A glutamate on a helix stands out at this site, where the other residues all lie on strands and loops. It belongs to a CHRD domain-containing protein from Bacteroidota, and our binder is a nanobody modelled against it. Nothing here comes from a binding experiment: every structure and every effect is a prediction.

The target sequence: MLCSILIISFLYFIPGWYDILVYNRIKHYSVMSNTCRTTGIGMILIFGLAFFSGACKKDKKDPNPSINYKEYRLFNISGGSSVDAGSFRIDELQDGNTKITILISEPFRQDGTGFQASVNKKDSEGNELVLSNLGLVNGGSGSLVVNPVLSSGTNLPVKYNELVGPYGYYVKILNGANVQARGDIE

The starting nanobody: QVQLQESGGGLVQAGGSLRLSCAASGSTSGISSTGWYRQAPGKQRELLASINSDGRARYADSVKDRFTISRDNAKNTVYLQINSLKPEDTAVYYCNSLVRVSRLLSNSYWGQGTQVTVSS

Computed backbone of the complex, before any changes:
């Protein structure tokens, strides 16, 4: 968190006061520590004197923070066996909506490309249904953040309690026609 | 079942425009969303735009100033207008339709794709 201290001189309001402030003039350079003022610290303009206001406030509070989460593993099976390929995290937001964070492991990254990610479920006949097309995992960083997760059929938010549980959903990450990584949601 | 056929691709000069069509046939009354994707050589397929049955459209940031998705319900056809074309827009363009089976879940159907080639 960056804090800035703004010092406003009001020397032109009180001429005799100017000599006192000049004597105590301290050069303030841009190097500021994380000196923070609480949100409740305001600045009251006192006659002839103004102090900083809001220059060293806390960052704005997140209006929809994560209140719960679960982490899951991703696997690659292209070589005929299951290899750890990273992880994903599903966050419950305060409004009950869902955030998904994907991080594929470095051996499965590829700079200059993206991997299409989705949330899917198979029906009782084995057909693959789509809950959400999440977008592209960055091939270089291996990451994707989706906040909030939307149902692709409706563009409406998916609730955490509708997704996390023994409902048979999984995350699938594609490299062309091949499954780059997959992980079940339980 | 839904079948999708893309058309309207071809060779176009940089700065030009094309309108792609995604014609749906079969059990089309249940289509809830149709999206346009593209896949450039050596790249992965990416979502460009989608349009819901209620008419709401969404766009990828990379194309939102140049691309417009629209729908003609009488023809069961979704269009992608692509303007100010650049050589990096060269790709196979695919449409995908979703047919809802529940509140959250949909069946997904793809077309065969149409080639767009932008010459400089």
């Amino acid at each position: 968190m960056l804090c800035s201290i703004l010092i406003i001189s009001f020397l032109y309001f009180i001429p005799g006061w100017y000599d006192i402030l000049v004597y105590n003039r301290i050069k303030h350079y841009s190097v500021m520590s994380n000196t923070c003022r609480t949100t409740g610290i305001g600045m009251i303009l006192i006659f002839g004197l103004a102090f900083f206001s809001g220059a060293c406030k806390k960052d704005k509070k997140d209006p929809n923070p994560s209140i719960n989460y679960k982490e899951y593993r991703l696997f690659n099976i292209s070589g005929g066996s299951s290899v750890d390929a990273g992880s994903f995290r599903i966050d419950e937001l305060q409004d009950g909506n869902t955030k998904i964070t994907i991080l594929i492991s470095e051996p499965f990254r590829q700079d200059g490309t993206g991997f299409q990610a989705s949330v899917n479920k198979k029906d009782s006949e084995g057909n693959e249904l789509v809950l959400s097309n999440l977008g592209l995992v960055n091939g270089g960083s291996g990451s994707l953040v989706v906040n909030p997760v939307l149902s692709s059929g409706t563009n409406l938010p998916v609730k955490y309690n509708e997704l996390v549980g023994p409902y048979g959903y999984y995350v699938k990450i594609l490299n062309g026609a091949n499954v780059q990584a997959r992980g079940d949601i339980e | 079942q839904v079948q999708l056929q893309e058309s309207g691709g071809g060779l176009v000069q940089a700065g030009g425009s094309l309108r792609l069509s995604c014609a749906a046939s079969g059990s089309t009354s249940g289509i809830s969303s149709t999206g346009w994707y593209r896949q450039a050589p050596g790249k992965q397929r990416e979502l460009l735009a989608s349009i819901n049955s209620d008419g709401r459209a969404r766009y990828a940031d990379s194309v939102k100033d140049r691309f417009t998705i629209s729908r003609d319900n009488a023809k069961n056809t979704v269009y992608l207008q692509i303007n100010s074309l650049k050589p990096e827009d060269t790709a196979v363009y695919y449409c995908n339709s979703l047919v809802r089976v529940s509140r959250l879940l949909s069946n997904s159907y793809w077309g065969q794709g149409t080639q767009v080639t932008v010459s400089s």

Numbering runs sequentially along each chain, with no antibody scheme. At the start, the binder's CDR3 loop reaches that glutamate, Glu162, and a target strand carrying Leu129, Val130 and Leu131, while framework residues add contacts of their own. Each round alters the parent sequence, meaning the best binder so far.

Round one changes Leu105 to His in CDR3, where the leucine rests against the target's Lys121, Leu129, Leu131 and Tyr169. In this model, the substitution appears to leave the binder far worse at binding, and we discard it. The variant has no reliable placement on the target, so we cannot read new contacts. A polar ring probably suits this largely greasy patch poorly.

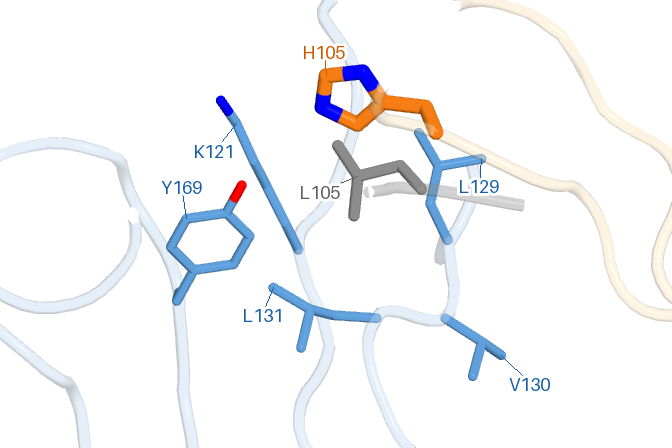
Leu105 to His, overlaid on the parent's pose, with the old side chain gray, the new one orange, and target residues including Leu129, Leu131 and Tyr169 blue. In every panel, a dashed line is a polar contact in that particular model; only those that persist from model to model count as bonds in the text.

Round two combines Arg103 to Gly, Leu105 to Phe and Ser108 to Thr in CDR3. Arg103 forms a salt bridge with target Glu162, Leu105 sits in its greasy patch, and Ser108 grazes target Val130. Against the parent sequence, the trio likely loses heavily on predicted binding, so it is dropped. No dependable pose emerges. The lost charge or the bulkier ring could be responsible, but this round cannot separate them.

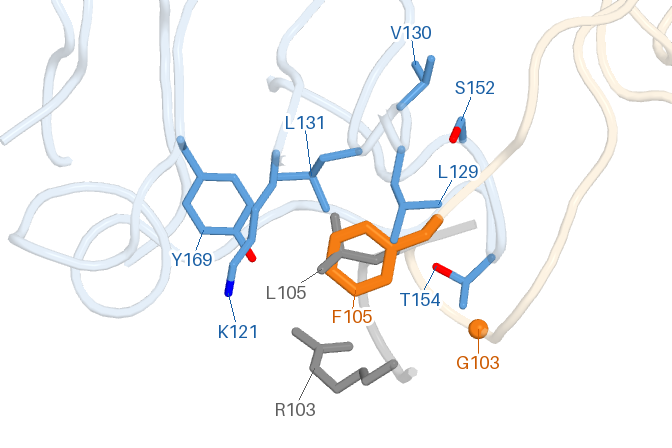
Leu105 to Phe and Arg103 to Gly, with target Leu129, Leu131, Thr154 and Tyr169.

Round three takes Arg100, a CDR3 residue lying against target Thr154, to Ala. If we introduce this substitution, what we see is tighter predicted binding, and Ala100 joins the parent sequence. The alanine only brushes Thr154, but the binder's Arg103 gains a backbone hydrogen bond to that residue and a contact with target Leu156, while binder Leu98 meets target Gly153. Removing a long side chain may let the surrounding loop settle closer.

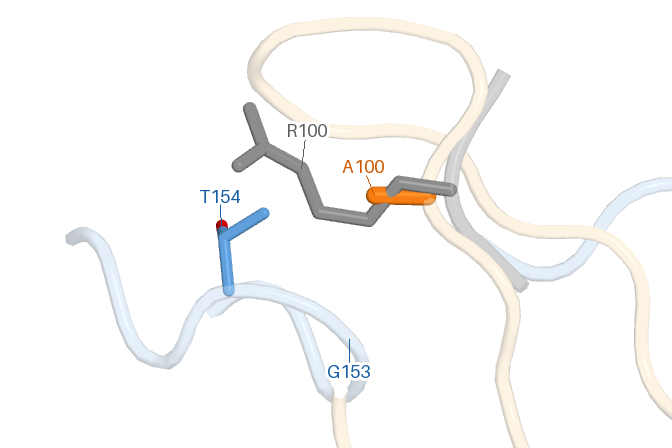
Arg100 to Ala beside target Gly153 and Thr154.

Round four tries Arg103 to Tyr, Leu104 to Tyr and Ser106 to Leu in CDR3. Arg103 touches the target's Thr154, Leu156 and Glu162; Leu104 touches its Leu131, Ser151, Val158 and Glu162; and Ser106 pairs backbone to backbone with its Val130. Together the substitutions make modelled binding much weaker, and none is kept. With no trustworthy pose, we can only suspect the missing salt bridge or crowding within the loop.

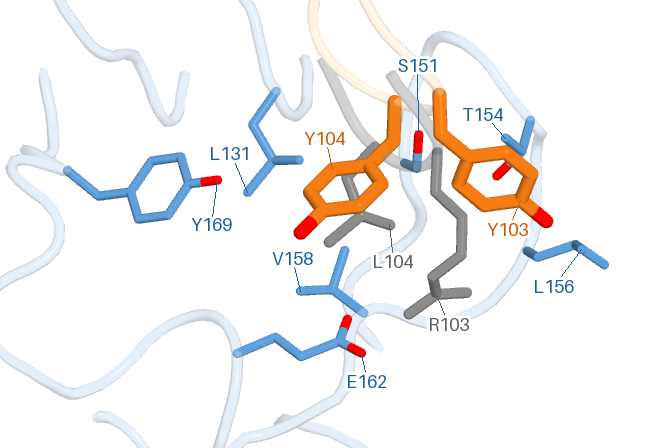
Leu104 to Tyr and Arg103 to Tyr, with target Leu131, Thr154, Val158 and Glu162.

Round five changes only Ser106, the backbone partner of target Val130, to Ala. In this model, the binder appears better at binding, and Ala106 is carried forward. The backbone bond survives, and the alanine now nestles against target Ser152. In CDR1, binder Ser32 trades a hydrogen bond to target Gly153 for bonds to Ser152 and Asn155, and some packing shifts elsewhere. A small nonpolar side chain plausibly fits here better than a hydroxyl that must shed water.

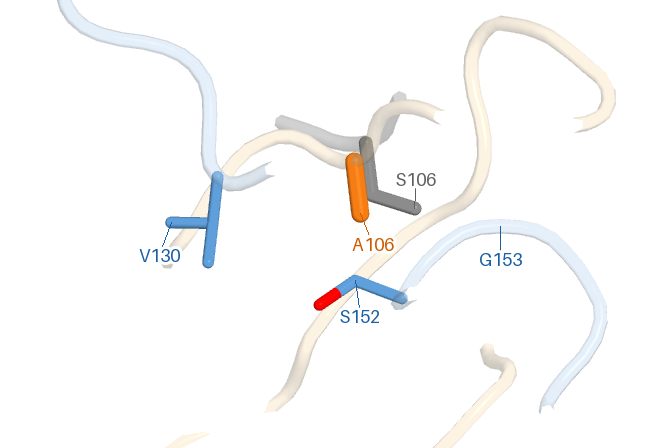
Ser106 to Ala among target Val130, Ser152 and Gly153.

Round six moves to CDR2 for Arg58 to Leu, replacing a residue with no lasting target contact. Against the parent sequence, it likely ties on predicted binding, so Arg58 stays. Leucine finds no steady partner either, which may explain the tie, although the binder's framework residues Tyr37 and Gln44 pick up contacts with target Gln116 and Gly176, respectively.

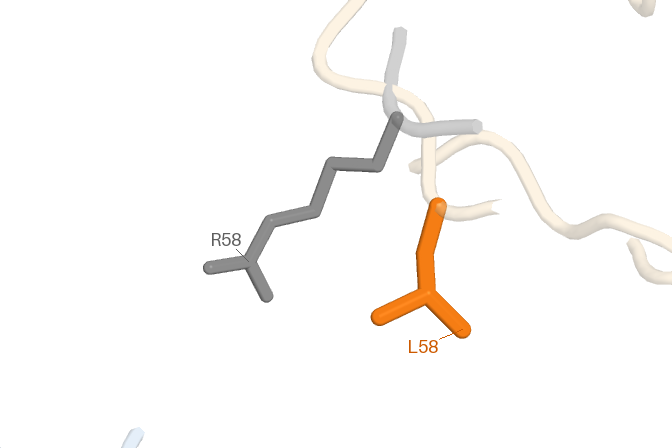
Arg58 to Leu, with no target residue near enough to draw.

Round seven brings Ser102 to Thr, Leu104 to Glu and Leu105 to Phe in CDR3. Ser102 skims target Gly153. Leu104 bonds through its backbone to the target's Ser152 and Gly153 and leans on Val158 and Glu162, while Leu105 covers target Leu129 and Leu131. With all three introduced, we see far looser predicted binding, and the parent sequence stands. The model finds no convincing pose. Repulsion between the new glutamate and target Glu162 is plausible, as is a poor fit for phenylalanine.

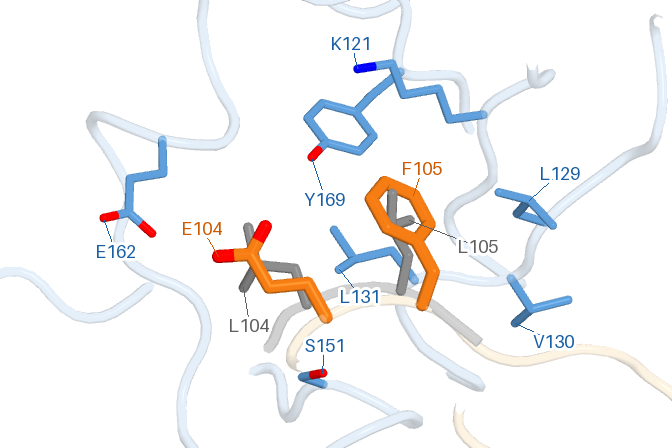
Leu104 to Glu and Leu105 to Phe, with target Leu129, Leu131, Glu162 and Tyr169.

Round eight joins Asn52 to Thr and Arg58 to Leu in CDR2 with Asn107 to Arg in CDR3. Asn52 rests on target Asn155, Arg58 has no steady partner, and Asn107 just reaches target Leu129. The set makes computed binding stronger, and all three enter the parent sequence. Thr52 keeps the Asn155 contact, Leu58 lightly touches target Gly135 and Leu136, and Arg107 lies along Leu129 while forming a salt bridge with target Asp123. Binder Tyr37 also gains a hydrogen bond to target Gln116. The salt bridge is an attractive explanation, but it is not tested alone.

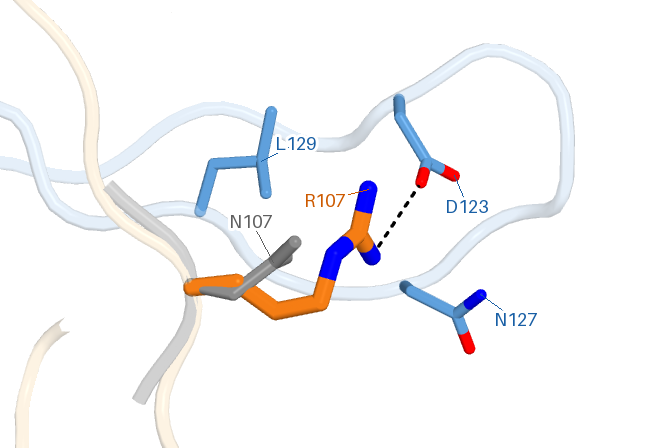
Asn107 to Arg with target Asp123, Asn127 and Leu129.

Round nine tests Arg103 to Gly by itself. The arginine bridges to target Glu162, lies against Thr154, and uses its backbone to bond with the target's Ser151 and Thr154. In this model, glycine appears to leave the binder worse at binding, so we keep arginine. Gly103 makes only glancing contact with target Gly153 and Thr154, and binder Leu104 slips off target Val158. Arginine probably supplies both charge pairing and a loop shape that flexible glycine holds less well.

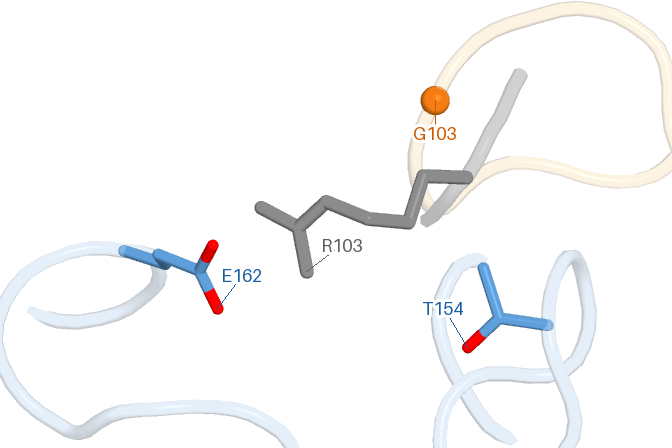
Arg103 to Gly with target Thr154 and Glu162.

Round ten changes Leu104 to Asn. The leucine contacts the target's Leu131, Val158 and Glu162, with a backbone bond to Gly153. Against the parent sequence, asparagine likely ties on predicted binding and is not adopted. It retains the Leu131 and Gly153 contacts, meets target Ser151 and hydrogen bonds to Glu162. A polar interaction seems to make up for lost greasy contact.

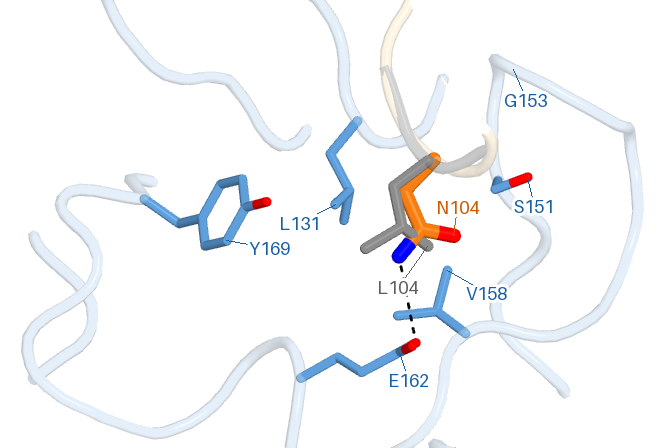
Leu104 to Asn among target Leu131, Ser151, Val158 and Glu162.

Round eleven combines Ser32 to Asn, Leu104 to His and Arg107 to Ile. Ser32 bonds to the target's Ser152 and Asn155, Leu104 sits as just described, and Arg107 engages target Asp123 and Leu129. If we introduce these, we see much looser predicted binding, so we set them aside. Asn32 bonds to the target backbone at Ser152 and Gly153, His104 keeps leucine's contacts and adds a hydrogen bond to target Glu162, and Ile107 retains only Leu129. Losing the Asp123 salt bridge is a reasonable suspect, though the other substitutions may contribute.

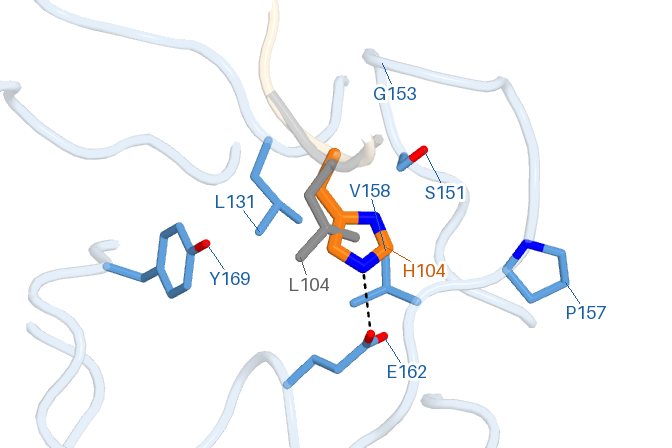
Leu104 to His among target Leu131, Ser151, Val158 and Glu162.

Round twelve returns Leu58, at the fringe of target Gly135 and Leu136, to Arg. This makes modelled binding weaker, and leucine stays. The arginine grazes target Leu150, while the binder's Tyr37 and Leu47 lose target Gln116 and its Ser53 loses target Asn155. The same two residues tied in round six, so leucine's advantage seems to depend on the surrounding sequence, perhaps through how neighbouring residues sit.

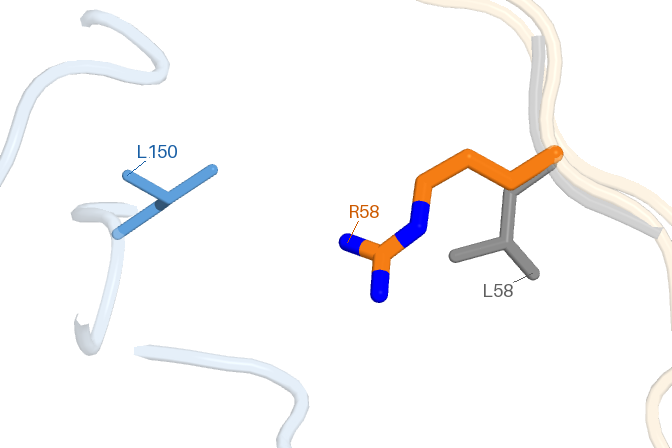
Leu58 to Arg near target Leu150, with the parent overlaid on the variant's pose.

Round thirteen changes Ser53 to Asn in CDR2, where serine hydrogen bonds to target Asn155. In this model, the binder appears no better or worse at binding, and Ser53 remains. Asparagine bonds to the same partner, suggesting that either small polar side chain can do the job.

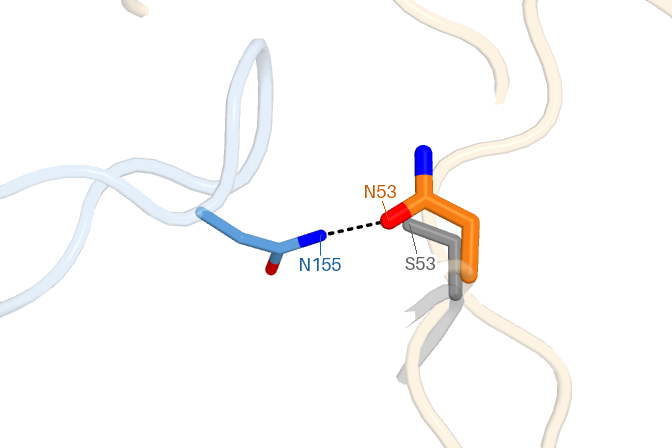
Ser53 to Asn beside target Asn155.

Round fourteen makes Arg103 to Pro, Ala106 to Ser and Arg107 to Asn. The arginines pair with target Glu162 and Asp123, and Ala106 contacts target Val130 and Ser152. Against the parent sequence, the combination likely loses by a wide margin on predicted binding and is dropped. Pro103 preserves the backbone bonds and Ser106 adds hydrogen bonds to Ser152, but Asn107 hardly reaches target Leu129 and the salt bridges are gone. Extra hydrogen bonds apparently cannot cover the loss, though no single substitution can take the blame.

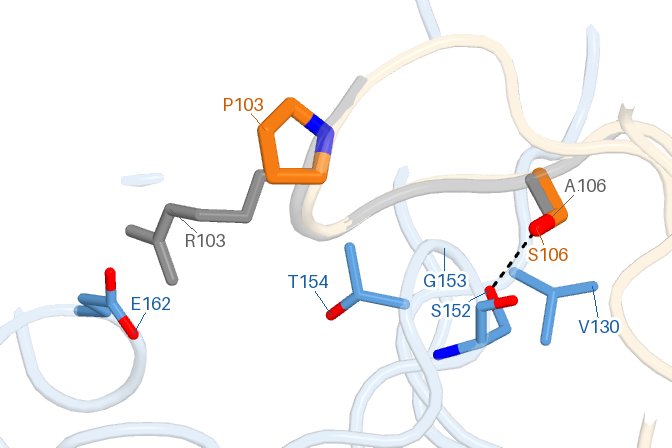
Arg103 to Pro and Ala106 to Ser, with target Val130, Ser152, Thr154 and Glu162.

Round fifteen tries Leu104 to Tyr alone, at the spot facing the target's Leu131, Val158 and Glu162. If we introduce it, we see steady predicted binding, and leucine is retained. Tyrosine keeps those contacts and adds hydrogen bonds to target Glu162 and the backbone of Lys159, while binder Arg103 stops packing against target Thr154. The richer contacts do not explain the tie, but this position evidently has room for a ring.

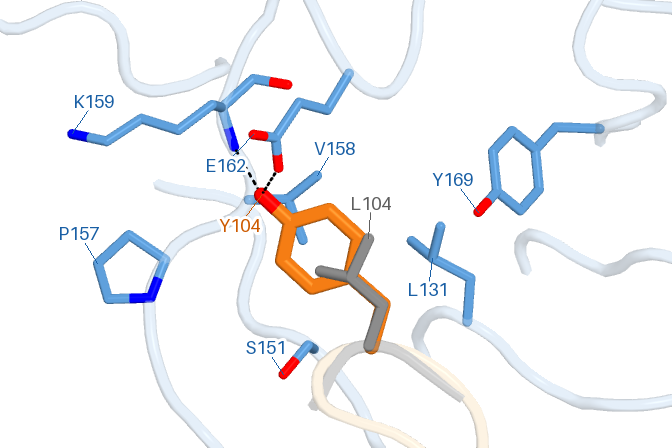
Leu104 to Tyr among target Leu131, Val158, Lys159 and Glu162.

The best design overall comes from round eight and carries Asn52 to Thr, Arg58 to Leu, Arg100 to Ala, Ser106 to Ala and Asn107 to Arg. It is predicted to bind far better than the starting nanobody, with a confidently modelled interface.

Its sequence: QVQLQESGGGLVQAGGSLRLSCAASGSTSGISSTGWYRQAPGKQRELLASITSDGRALYADSVKDRFTISRDNAKNTVYLQINSLKPEDTAVYYCNSLVAVSRLLARSYWGQGTQVTVSS

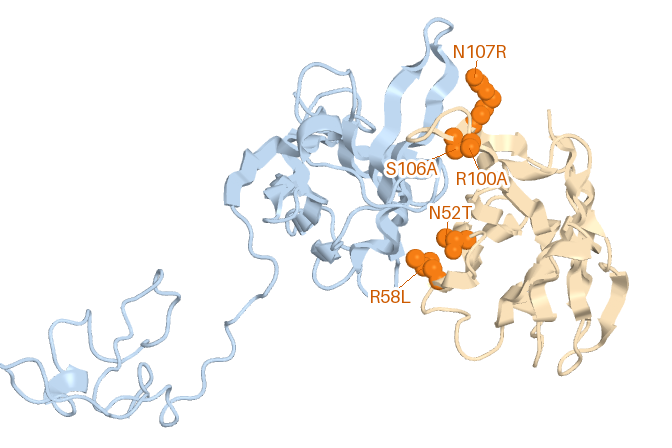
The final complex, with the target pale blue, the binder pale orange, and side chains that differ from the start as orange spheres.

Against this target, the predictions favor a CDR3 that pairs its backbone with target Val130 and the loop around Gly153 and Thr154. They favor leucine at binder position 105, covering target Leu129 and Leu131, flanked by arginines at 103 and 107 that reach target Glu162 and Asp123. The case for Arg107 rests on combined substitutions. Small alanines suit binder positions 100 and 106, while 104 accepts leucine, asparagine or tyrosine. In CDR2, serine or asparagine at 53 serves target Asn155, and leucine is preferred to arginine at 58 in the final sequence.

The predictions argue against histidine at binder position 105 and against giving up either salt bridge. Phenylalanine at 105, glutamate at 104 and leucine at 106 also deserve caution, though each is seen only alongside other substitutions.